A worked example: fitting an antibody to a DUF7344 domain-containing protein

The target was a DUF7344 domain-containing protein from Halobacteria, and the chain used here may be one domain of it. The binder was an antibody Fv, a heavy-chain variable domain paired with a light-chain variable domain. Every structure described below was computed, and so was every verdict on binding, which came from a prediction about the modelled interface and not from a measurement.

Target sequence: MTTETSNAESRTGTDSLPANTIFELLLDDQRRDALQYLSGKVGAVALEDLVAQVALRDGEASGTRVDAITAGFRHNHLPKLIDAAVVRYDTDAGTVERRPEAAALDPFLQLARRYEP

Starting design, heavy chain and light chain: VH: EVQLQESGPSLVKPSQTLSLTCSVTGDSVTRGYWSWIRKFPGNKLEYMGYILSSGNTFYHPSLKSRISITRDTSKNQYYLQLNSVTTEDTATYYCASSGGIVWGAGTTVTVSS VL: DIVLTQSPATLSVTPGDSVSLSCRASQSIQEYLHWYQQKSHESPRLLIKYATERVSGIPSRFSGSGSGTDFTLSINSVETEDFGMYFCQQQASTPYTFGGGTKLEIK

In silico complex, binder last:
């Protein structure tokens, strides 16, 4: 009987994120777009660059719409992603970085892409 | 609906500064983000940079020492300034909204003595 | 910088033909590939964003496919209004870059 194996098991990928957390994070199109963008980055990106890409994917030419997307991201989406520990935000640098725990989302993001309009 | 129109000189001498204006109607330059893109002879396109609603800018690294993108909110315009031009800066210059969703008509600038 | 190589440089077709235009990236850009059309004396027009997403108002005969490094713009039953230049662009990594273009011309 050894207790050392229980510590190793807690570090495997089998207990990454709870399913309800995954589905809550992926419910919103803009959160999926942001997580997909970050999945291809090494290191941190400026928040304004991330939001610019989310806005471009939305496809609206209106600056009012772009600013609404930005505000929704700053006040709703970014806090949810931070709270789930899938991104970190550096307030001094103004940058967002994907955390290793977010890798659990990748299979679901790829599957969701097949059902995007 | 958003419309963009470039204006500025069609001829600039080498070593001078190229200054272009983009006039925006149907939206405010204080919102969204606004880009400059150029097309060289031979159909090569280059994304020069952009200005965000915050006033923060991104510039193509090869241009970073010479380029400036600014705006004037009272006139609803944003600007390109490119210092120390050479004949290799001869191109058609476009302004564009939201990274390329709506483009201006373009203005051709020739750099020649 | 990420290089986008478009082929062929020129494609000569008869209206009604179906065609495919290729764009190949020098490294993976995932889905962050956009397609533009530029007709003579006009500004570029965004056709397809994010490799596969047709922009509102673009005819359904235009479609995009691919991910990673190999991308295709397909035009099903070319119409006379489709002739002109087609450019791919990546926004996966700064500096954002364009391909060299494919000229679609009448045979």
């Amino acid at each position: 009987m050894t207790t050392e194996t229980s510590n190793a098991e807690s570090r495997t990928g089998t207990d990454s994120l709870p399913a309800n957390t995954i589905f809550e994070l992926l419910l919103d199109d803009q959160r999926r777009d942001a997580l997909q963008y970050l999945s291809g980055k090494v290191g941190a990106v400026a928040l304004e660059d991330l939001v610019a890409q989310v806005a471009l994917r939305d496809g609206e030419a209106s600056g009012t719409r772009v600013d609404a997307i930005t505000a929704g991201f700053r006040h709703n989406h970014l806090p949810k992603l931070i709270d789930a520990a899938v991104v970190r935000y550096d307030t001094d640098a103004g940058t967002v970085e994907r955390r290793p725990e977010a890798a659990a989302l990748d299979p679901f993001l790829q599957l969701a892409r097949r059902y995007e309009p | 609906e958003v419309q963009l129109q470039e204006s500025g000189p069609s001829l600039v001498k080498p070593s001078q500064t190229l200054s272009l204006t983009c006039s925006v109607t149907g939206d405010s330059v204080t919102r969204g983000y606004w880009s400059w893109i150029r097309k060289f002879p031979g159909n090569k396109l280059e994304y020069m940079g952009y200005i965000l609603s915050s006033g923060n800018t991104f510039y193509h690294p090869s241009l970073k020492s010479r380029i400036s993108i600014t705006r004037d909110t009272s006139k609803n315009q944003y600007y390109l300034q490119l210092n120390s031009v050479t004949t290799e800066d001869t191109a058609t210059y476009y302004c564009a909204s939201s990274g390329g969703i709506v483009w201006g008509a373009g203005t051709t600038v020739t750099v020649s003595s | 910088d990420i290089v986008l190589t478009q082929s062929p440089a020129t494609l000569s077709v008869t209206p009604g033909d179906s065609v495919s235009l290729s764009c190949r990236a020098s490294q993976s850009i995932q889905e962050y590939l956009h397609w533009y059309q530029q007709k003579s004396h006009e500004s570029p027009r965004l056709l397809i964003k994010y490799a596969t997403e047709r922009v509102s108002g673009i005819p359904s005969r235009f479609s995009g496919s691919g991910s990673g490094t190999d991308f295709t713009l397909s035009i099903n039953s070319v119409e006379t209004e489709d002739f002109g230049m087609y450019f791919c662009q990546q926004q996966a990594s700064t500096p954002y870059t364009f391909g060299g273009g494919t000229k679609l011309e009448i045979k």

Residues were numbered sequentially along each chain, so the numbers do not follow an antibody numbering scheme.

The site on the target was mostly helical, with loop residues such as K41, A46, G59, E60 and A61 between the helical stretches. Its surface was strongly polar. E48, D49 and D67 supplied negative charge, R57 and R113 supplied positive charge, and Q36 and Q53 offered side chains able to hydrogen-bond. Among them lay small or greasy residues: A52, L56, G63 and V66. In the starting model the heavy chain covered the acidic side, with R31 against G63, T64 and D67, Y50 hydrogen-bonded to D49, and L52 and S54 at E48. The light chain covered the basic side, where E31 formed salt bridges with R57 and R113 and Y50 reached Q53, L56 and R57.

The first mutant carried two heavy-chain changes, G32→F in CDR-H1 and I101→L in CDR-H3. It came out far behind the starting design in the prediction, so the starting design remained the running best. G32 had lain close to the target's G63, V66 and D67 without making much contact, while I101 had packed against L56 and A61. The mutant gave no reliable model of the interface, so its new contacts could not be read. A bulky phenylalanine in place of a glycine so near the target may have been hard to fit, but the two changes were not separated.

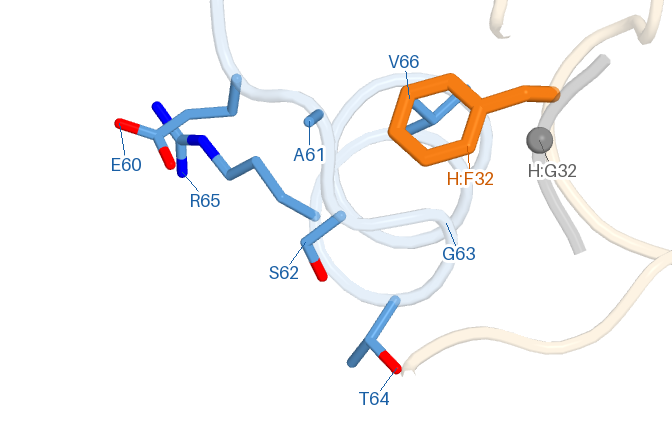
Close-up of heavy-chain G32→F laid onto the earlier design's pose, with the old side chain in gray, the new one in orange and target residues E60, A61, S62, G63, T64, R65 and V66 in blue. Only one of the repeated predictions is pictured each time, with dashes for its possible hydrogen bonds; only those that persist from model to model count as bonds in the text.

The second mutant made one light-chain change, Q91→N in CDR-L3. It was expected to reduce affinity, and the starting design stayed in place. Q91 had hydrogen-bonded to the target's Q53. Asparagine carries the same amide group on a shorter side chain, so it may have fallen short of that partner. This was only an inference, since the modelled interface was too uncertain to show where N91 went.

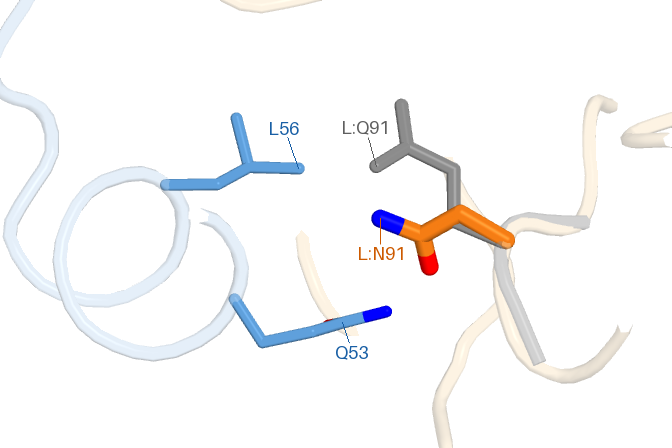
Close-up of light-chain Q91→N, with target residues Q53 and L56.

Two CDR-H3 and CDR-L3 positions were altered together in the third mutant: heavy-chain S98→G and light-chain A92→E. The pair was predicted to destabilize the complex strongly, and neither change was kept. S98 had sat near the target's L56 and A61 with little contact. A92 had hydrogen-bonded to K41 through its backbone, a bond that did not depend on its small side chain. A glutamate near a lysine might look attractive on charge alone, yet the combination fared badly. With no dependable pose, the contacts could not say which change did the harm.

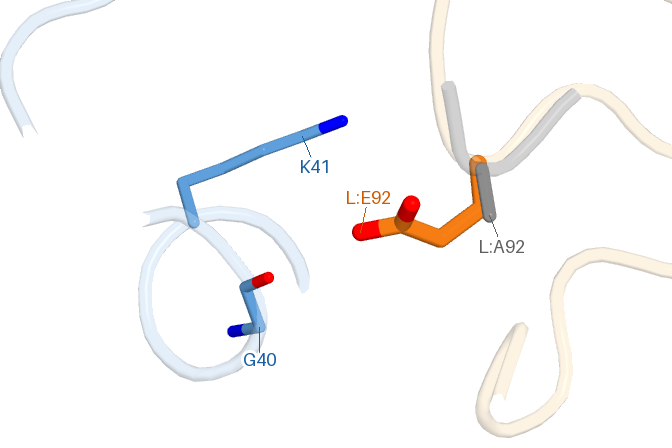
Close-up of light-chain A92→E laid onto the earlier design's pose, with target residues G40 and K41.

The fourth mutant replaced a CDR-L2 tyrosine, light-chain Y50→I. It scored below the starting design in the prediction, which therefore remained the running best. Y50 had packed on the target's L56 and R57 while hydrogen-bonding to both the side chain and the backbone of Q53. Isoleucine is greasy but has no side-chain group that can hydrogen-bond, so losing that polar role probably contributed. The new contacts themselves were not confidently modelled.

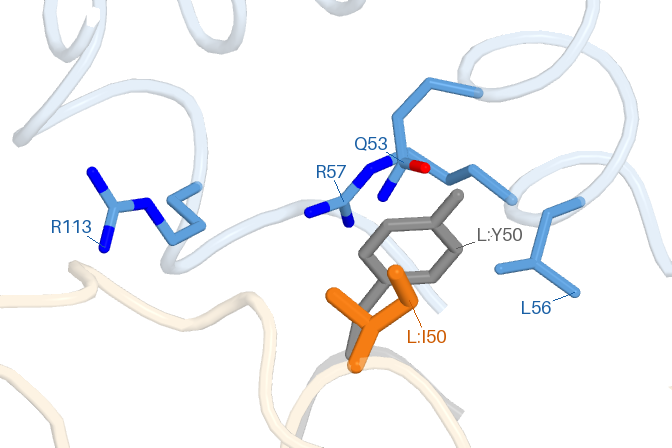
Close-up of light-chain Y50→I, with target residues Q53, L56, R57 and R113.

Next came a pair of heavy-chain changes, D27→Q in CDR-H1 and S54→N in CDR-H2. This mutant was expected to reduce affinity greatly, and the running best was unchanged. D27 had packed on the target's S62 and hydrogen-bonded to the backbone of G63, while S54 had hydrogen-bonded to E48. Both replacements were larger and still polar, so a simple loss of hydrogen-bonding ability did not account for the result. The interface could not be modelled with confidence, and the pair left the blame unassigned.

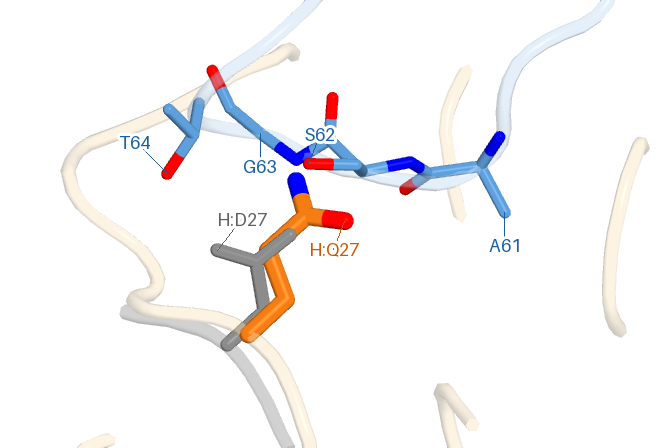
Close-up of heavy-chain D27→Q laid onto the earlier design's pose, with target residues A61, S62, G63 and T64.

Light-chain E31→H, in CDR-L1, was the only change in the sixth mutant. It came out far behind in the prediction and was not carried forward. E31 had packed on the target's Q36 and formed salt bridges with R57 and R113. Histidine cannot supply the negative charge that those arginines had paired with, which was the likeliest reason for the drop. No trustworthy pose was available to show what H31 did instead.

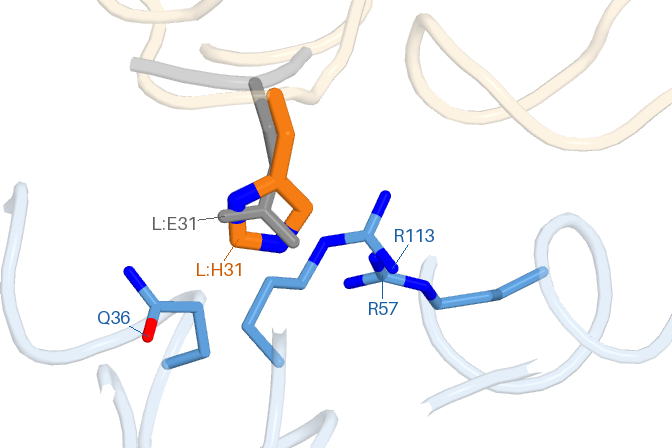
Close-up of light-chain E31→H laid onto the earlier design's pose, with target residues Q36, R57 and R113.

The seventh mutant changed both CDR1 loops, with heavy-chain R31→H and light-chain E31→D. It came out ahead of the starting design in the prediction and became the running best. Heavy-chain R31 had packed on G63, T64 and D67 and hydrogen-bonded to T64; H31 packed on G63 and D67 and hydrogen-bonded to D67. Light-chain D31 kept the salt bridges with R57 and R113 and gained a hydrogen bond to Q36. Elsewhere, heavy-chain S98 now packed on A61, while light-chain K49 lost its bond to the backbone of R57 and light-chain E53 its salt bridge with R57. Keeping the acid at light-chain 31 fitted the arginines opposite, but the gain belonged to the pair.

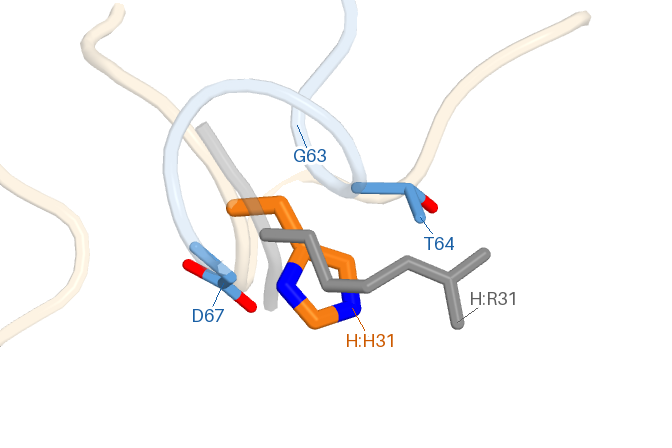
Close-up of heavy-chain R31→H, with target residues G63, T64 and D67.

On this new background, the eighth mutant made the heavy-chain change G99→K in CDR-H3. It scored below the running best in the prediction and was set aside. G99 had scarcely contacted the target's L56, whereas K99 formed a salt bridge with D49. Heavy-chain S98, its neighbor, lost its packing on A61. The added charge pairing thus did not bring a predicted gain, and the contacts alone did not fully explain why.

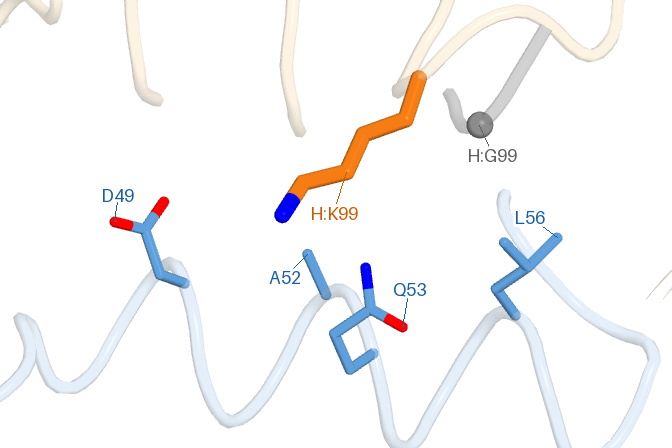
Close-up of heavy-chain G99→K, with target residues D49, A52, Q53 and L56.

The ninth mutant carried heavy-chain Y33→L in CDR-H1. It was predicted to destabilize the complex severely, leaving the running best as it was. Y33 had packed on the target's A52. Leucine is also greasy, but it is smaller and lacks both the aromatic ring and the hydroxyl, so it may have filled the space less well. Without a confident interface model, that remained a guess.

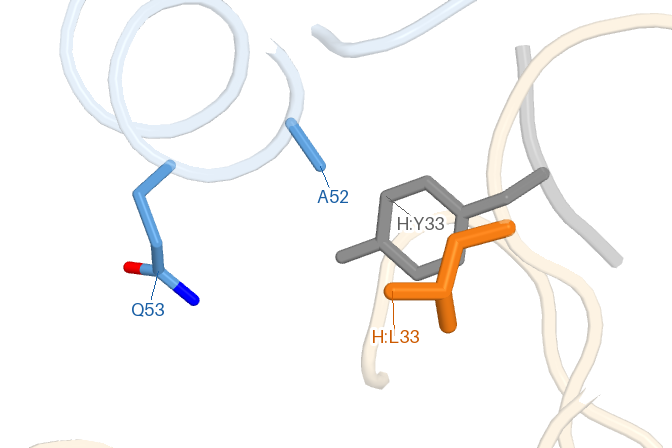
Close-up of heavy-chain Y33→L, with target residues A52 and Q53.

In the tenth mutant the change was heavy-chain N56→L, in CDR-H2. It came out far behind the running best in the prediction and was dropped. N56 had been near the target's E48 but had made little of it. Leucine put a greasy, uncharged side chain beside an acidic residue, a poor chemical match that may have counted against it. The mutant's own contacts could not be reliably modelled.

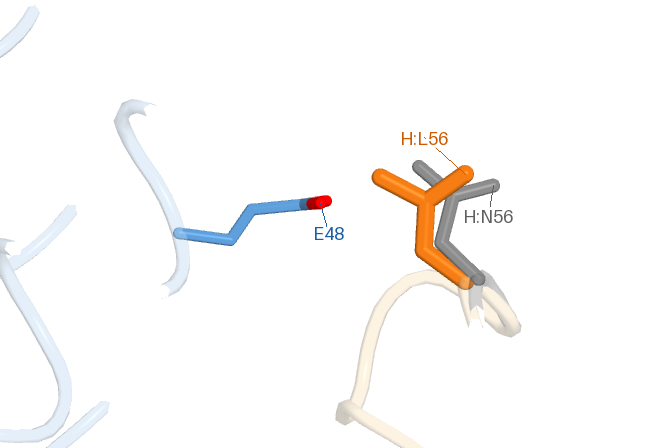
Close-up of heavy-chain N56→L laid onto the earlier design's pose, with target residue E48.

The eleventh mutant altered another CDR-H2 position, heavy-chain L52→H. It was expected to enhance affinity and replaced the running best. L52 had packed on the target's E48, and H52 did the same, so the local contact was little altered in kind. A polar histidine probably suited an acidic neighbor better than leucine did. Heavy-chain H31 also gained packing on T64.

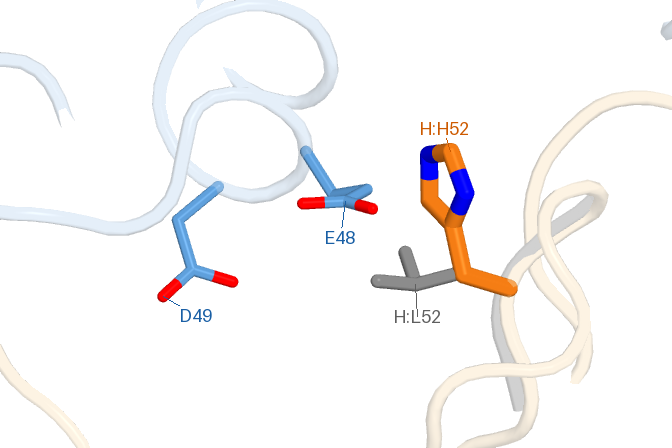
Close-up of heavy-chain L52→H, with target residues E48 and D49.

Heavy-chain H31→R then restored the starting residue in CDR-H1, with everything else in the running best held constant. This mutant scored below the running best in the prediction, and H31 was retained. Both side chains packed on the target's G63, T64 and D67, but H31 had hydrogen-bonded to D67, while R31 hydrogen-bonded to T64. The bond to D67 may have been the more useful one. Because this change stood alone, it supported histidine at the position in its own right.

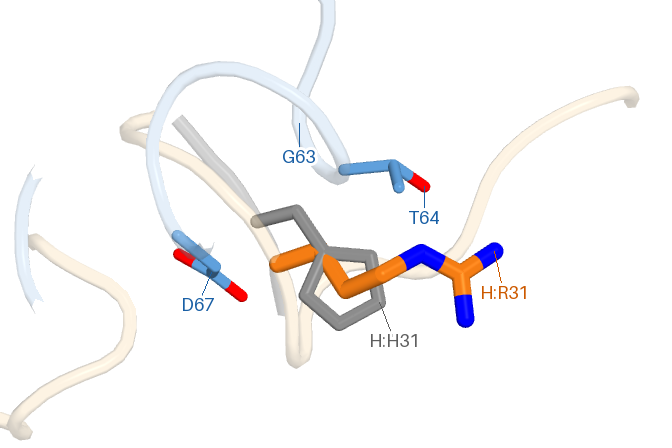
Close-up of heavy-chain H31→R, with target residues G63, T64 and D67.

Two CDR1 changes were combined in the thirteenth mutant, heavy-chain Y33→F and light-chain D31→N. The result was expected to reduce affinity greatly, so neither was adopted. F33 packed on the target's E48, A52 and V66, where Y33 had packed on A52 alone. N31 lost the hydrogen bond to Q36 and the salt bridge with R57 that D31 had made, leaving only slight contact with R57 and R113. Light-chain E53 regained a salt bridge with R57, but K49 lost its bond to the backbone of G59 and Y96 its bond to Q53. Loss of the negative charge at light-chain 31 was a plausible cause, though the paired change prevented a firm assignment.

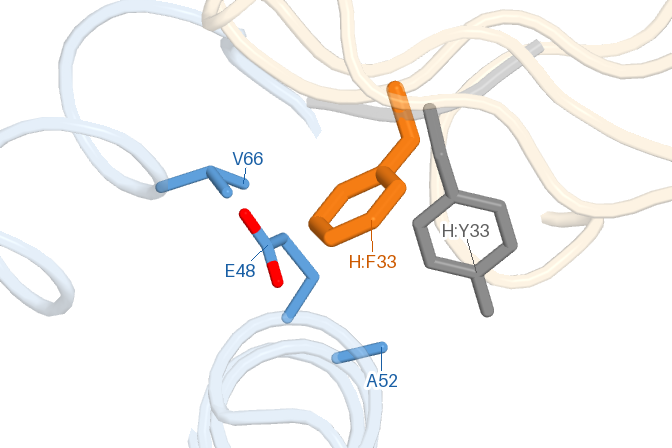
Close-up of heavy-chain Y33→F, with target residues E48, A52 and V66.

The fourteenth mutant returned to CDR-H2 with heavy-chain N56→Y. It came out far ahead in the prediction and became the running best. N56 had hydrogen-bonded to the target's E48; Y56 packed on A46, E48 and D49 and hydrogen-bonded to D49. Tyrosine's large aromatic ring, combined with a polar hydroxyl, probably suited this mixed surface. The predicted gain came despite lost light-chain contacts: Q30 with the backbone of Q36, Y32 with Q53, and Y96 with Q53.

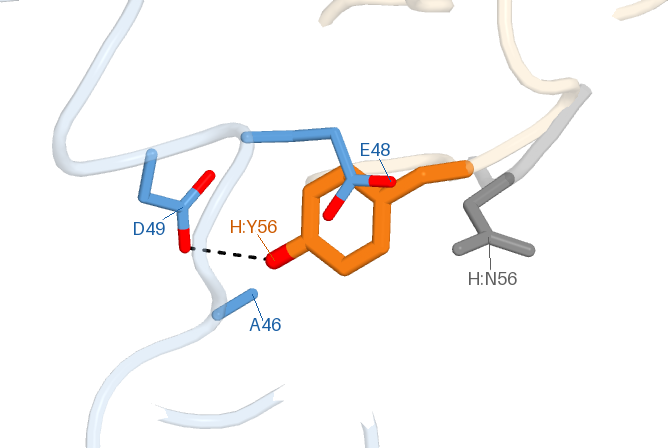
Close-up of heavy-chain N56→Y, with target residues A46, E48 and D49.

The fifteenth mutant made the heavy-chain change T30→P in CDR-H1. It scored level with the running best in the prediction, so it was not carried forward. Both T30 and P30 lay at the edge of contact with the target's D67, consistent with a position of little influence. Light-chain Y32 regained packing on Q53, with no clear predicted benefit.

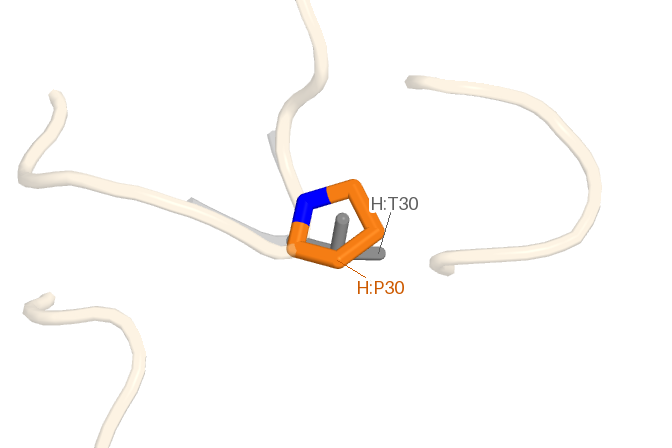
Close-up of heavy-chain T30→P, where no target residue is close enough to be drawn.

The overall best was therefore the mutant that introduced Y56. It differed from the starting design by heavy-chain R31→H, L52→H and N56→Y and light-chain E31→D, and it was predicted to bind far better than that design.

Final design, heavy chain and light chain: VH: EVQLQESGPSLVKPSQTLSLTCSVTGDSVTHGYWSWIRKFPGNKLEYMGYIHSSGYTFYHPSLKSRISITRDTSKNQYYLQLNSVTTEDTATYYCASSGGIVWGAGTTVTVSS VL: DIVLTQSPATLSVTPGDSVSLSCRASQSIQDYLHWYQQKSHESPRLLIKYATERVSGIPSRFSGSGSGTDFTLSINSVETEDFGMYFCQQQASTPYTFGGGTKLEIK

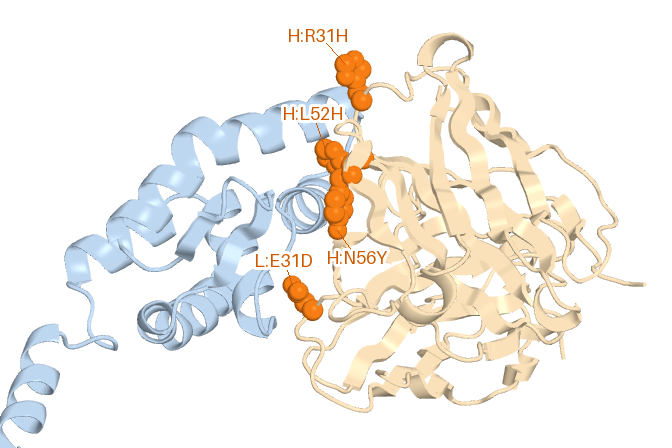
The whole final complex, with the target in pale blue, the binder in pale orange and the side chains that differ from the starting design as orange spheres.

Taken together, the predictions favored a binder that matched the target's uneven charge. Against the acidic side, formed by E48, D49 and D67, they favored polar or aromatic heavy-chain side chains. Position 56 showed this most clearly: tyrosine was far ahead of asparagine, and leucine far behind it. Histidine was preferred to leucine at 52 and to arginine at 31. Tyrosine at 33 was worth keeping, since leucine was much worse, but phenylalanine was tried only alongside another change.

Against R57 and R113, the predictions favored an acid at light-chain 31. Histidine there was much worse, and asparagine failed in a pair; whether aspartate beat glutamate was never isolated. Around Q53, they favored keeping light-chain Y50 and Q91, whose replacements by isoleucine and asparagine both fell behind.

The predictions also advised against greasy substitutions beside the acids, and against assuming that a new salt bridge must help, as K99 showed. Caution was warranted at heavy-chain 27, 32, 54, 98 and 101 and at light-chain 92, where paired changes did badly without revealing which one was at fault.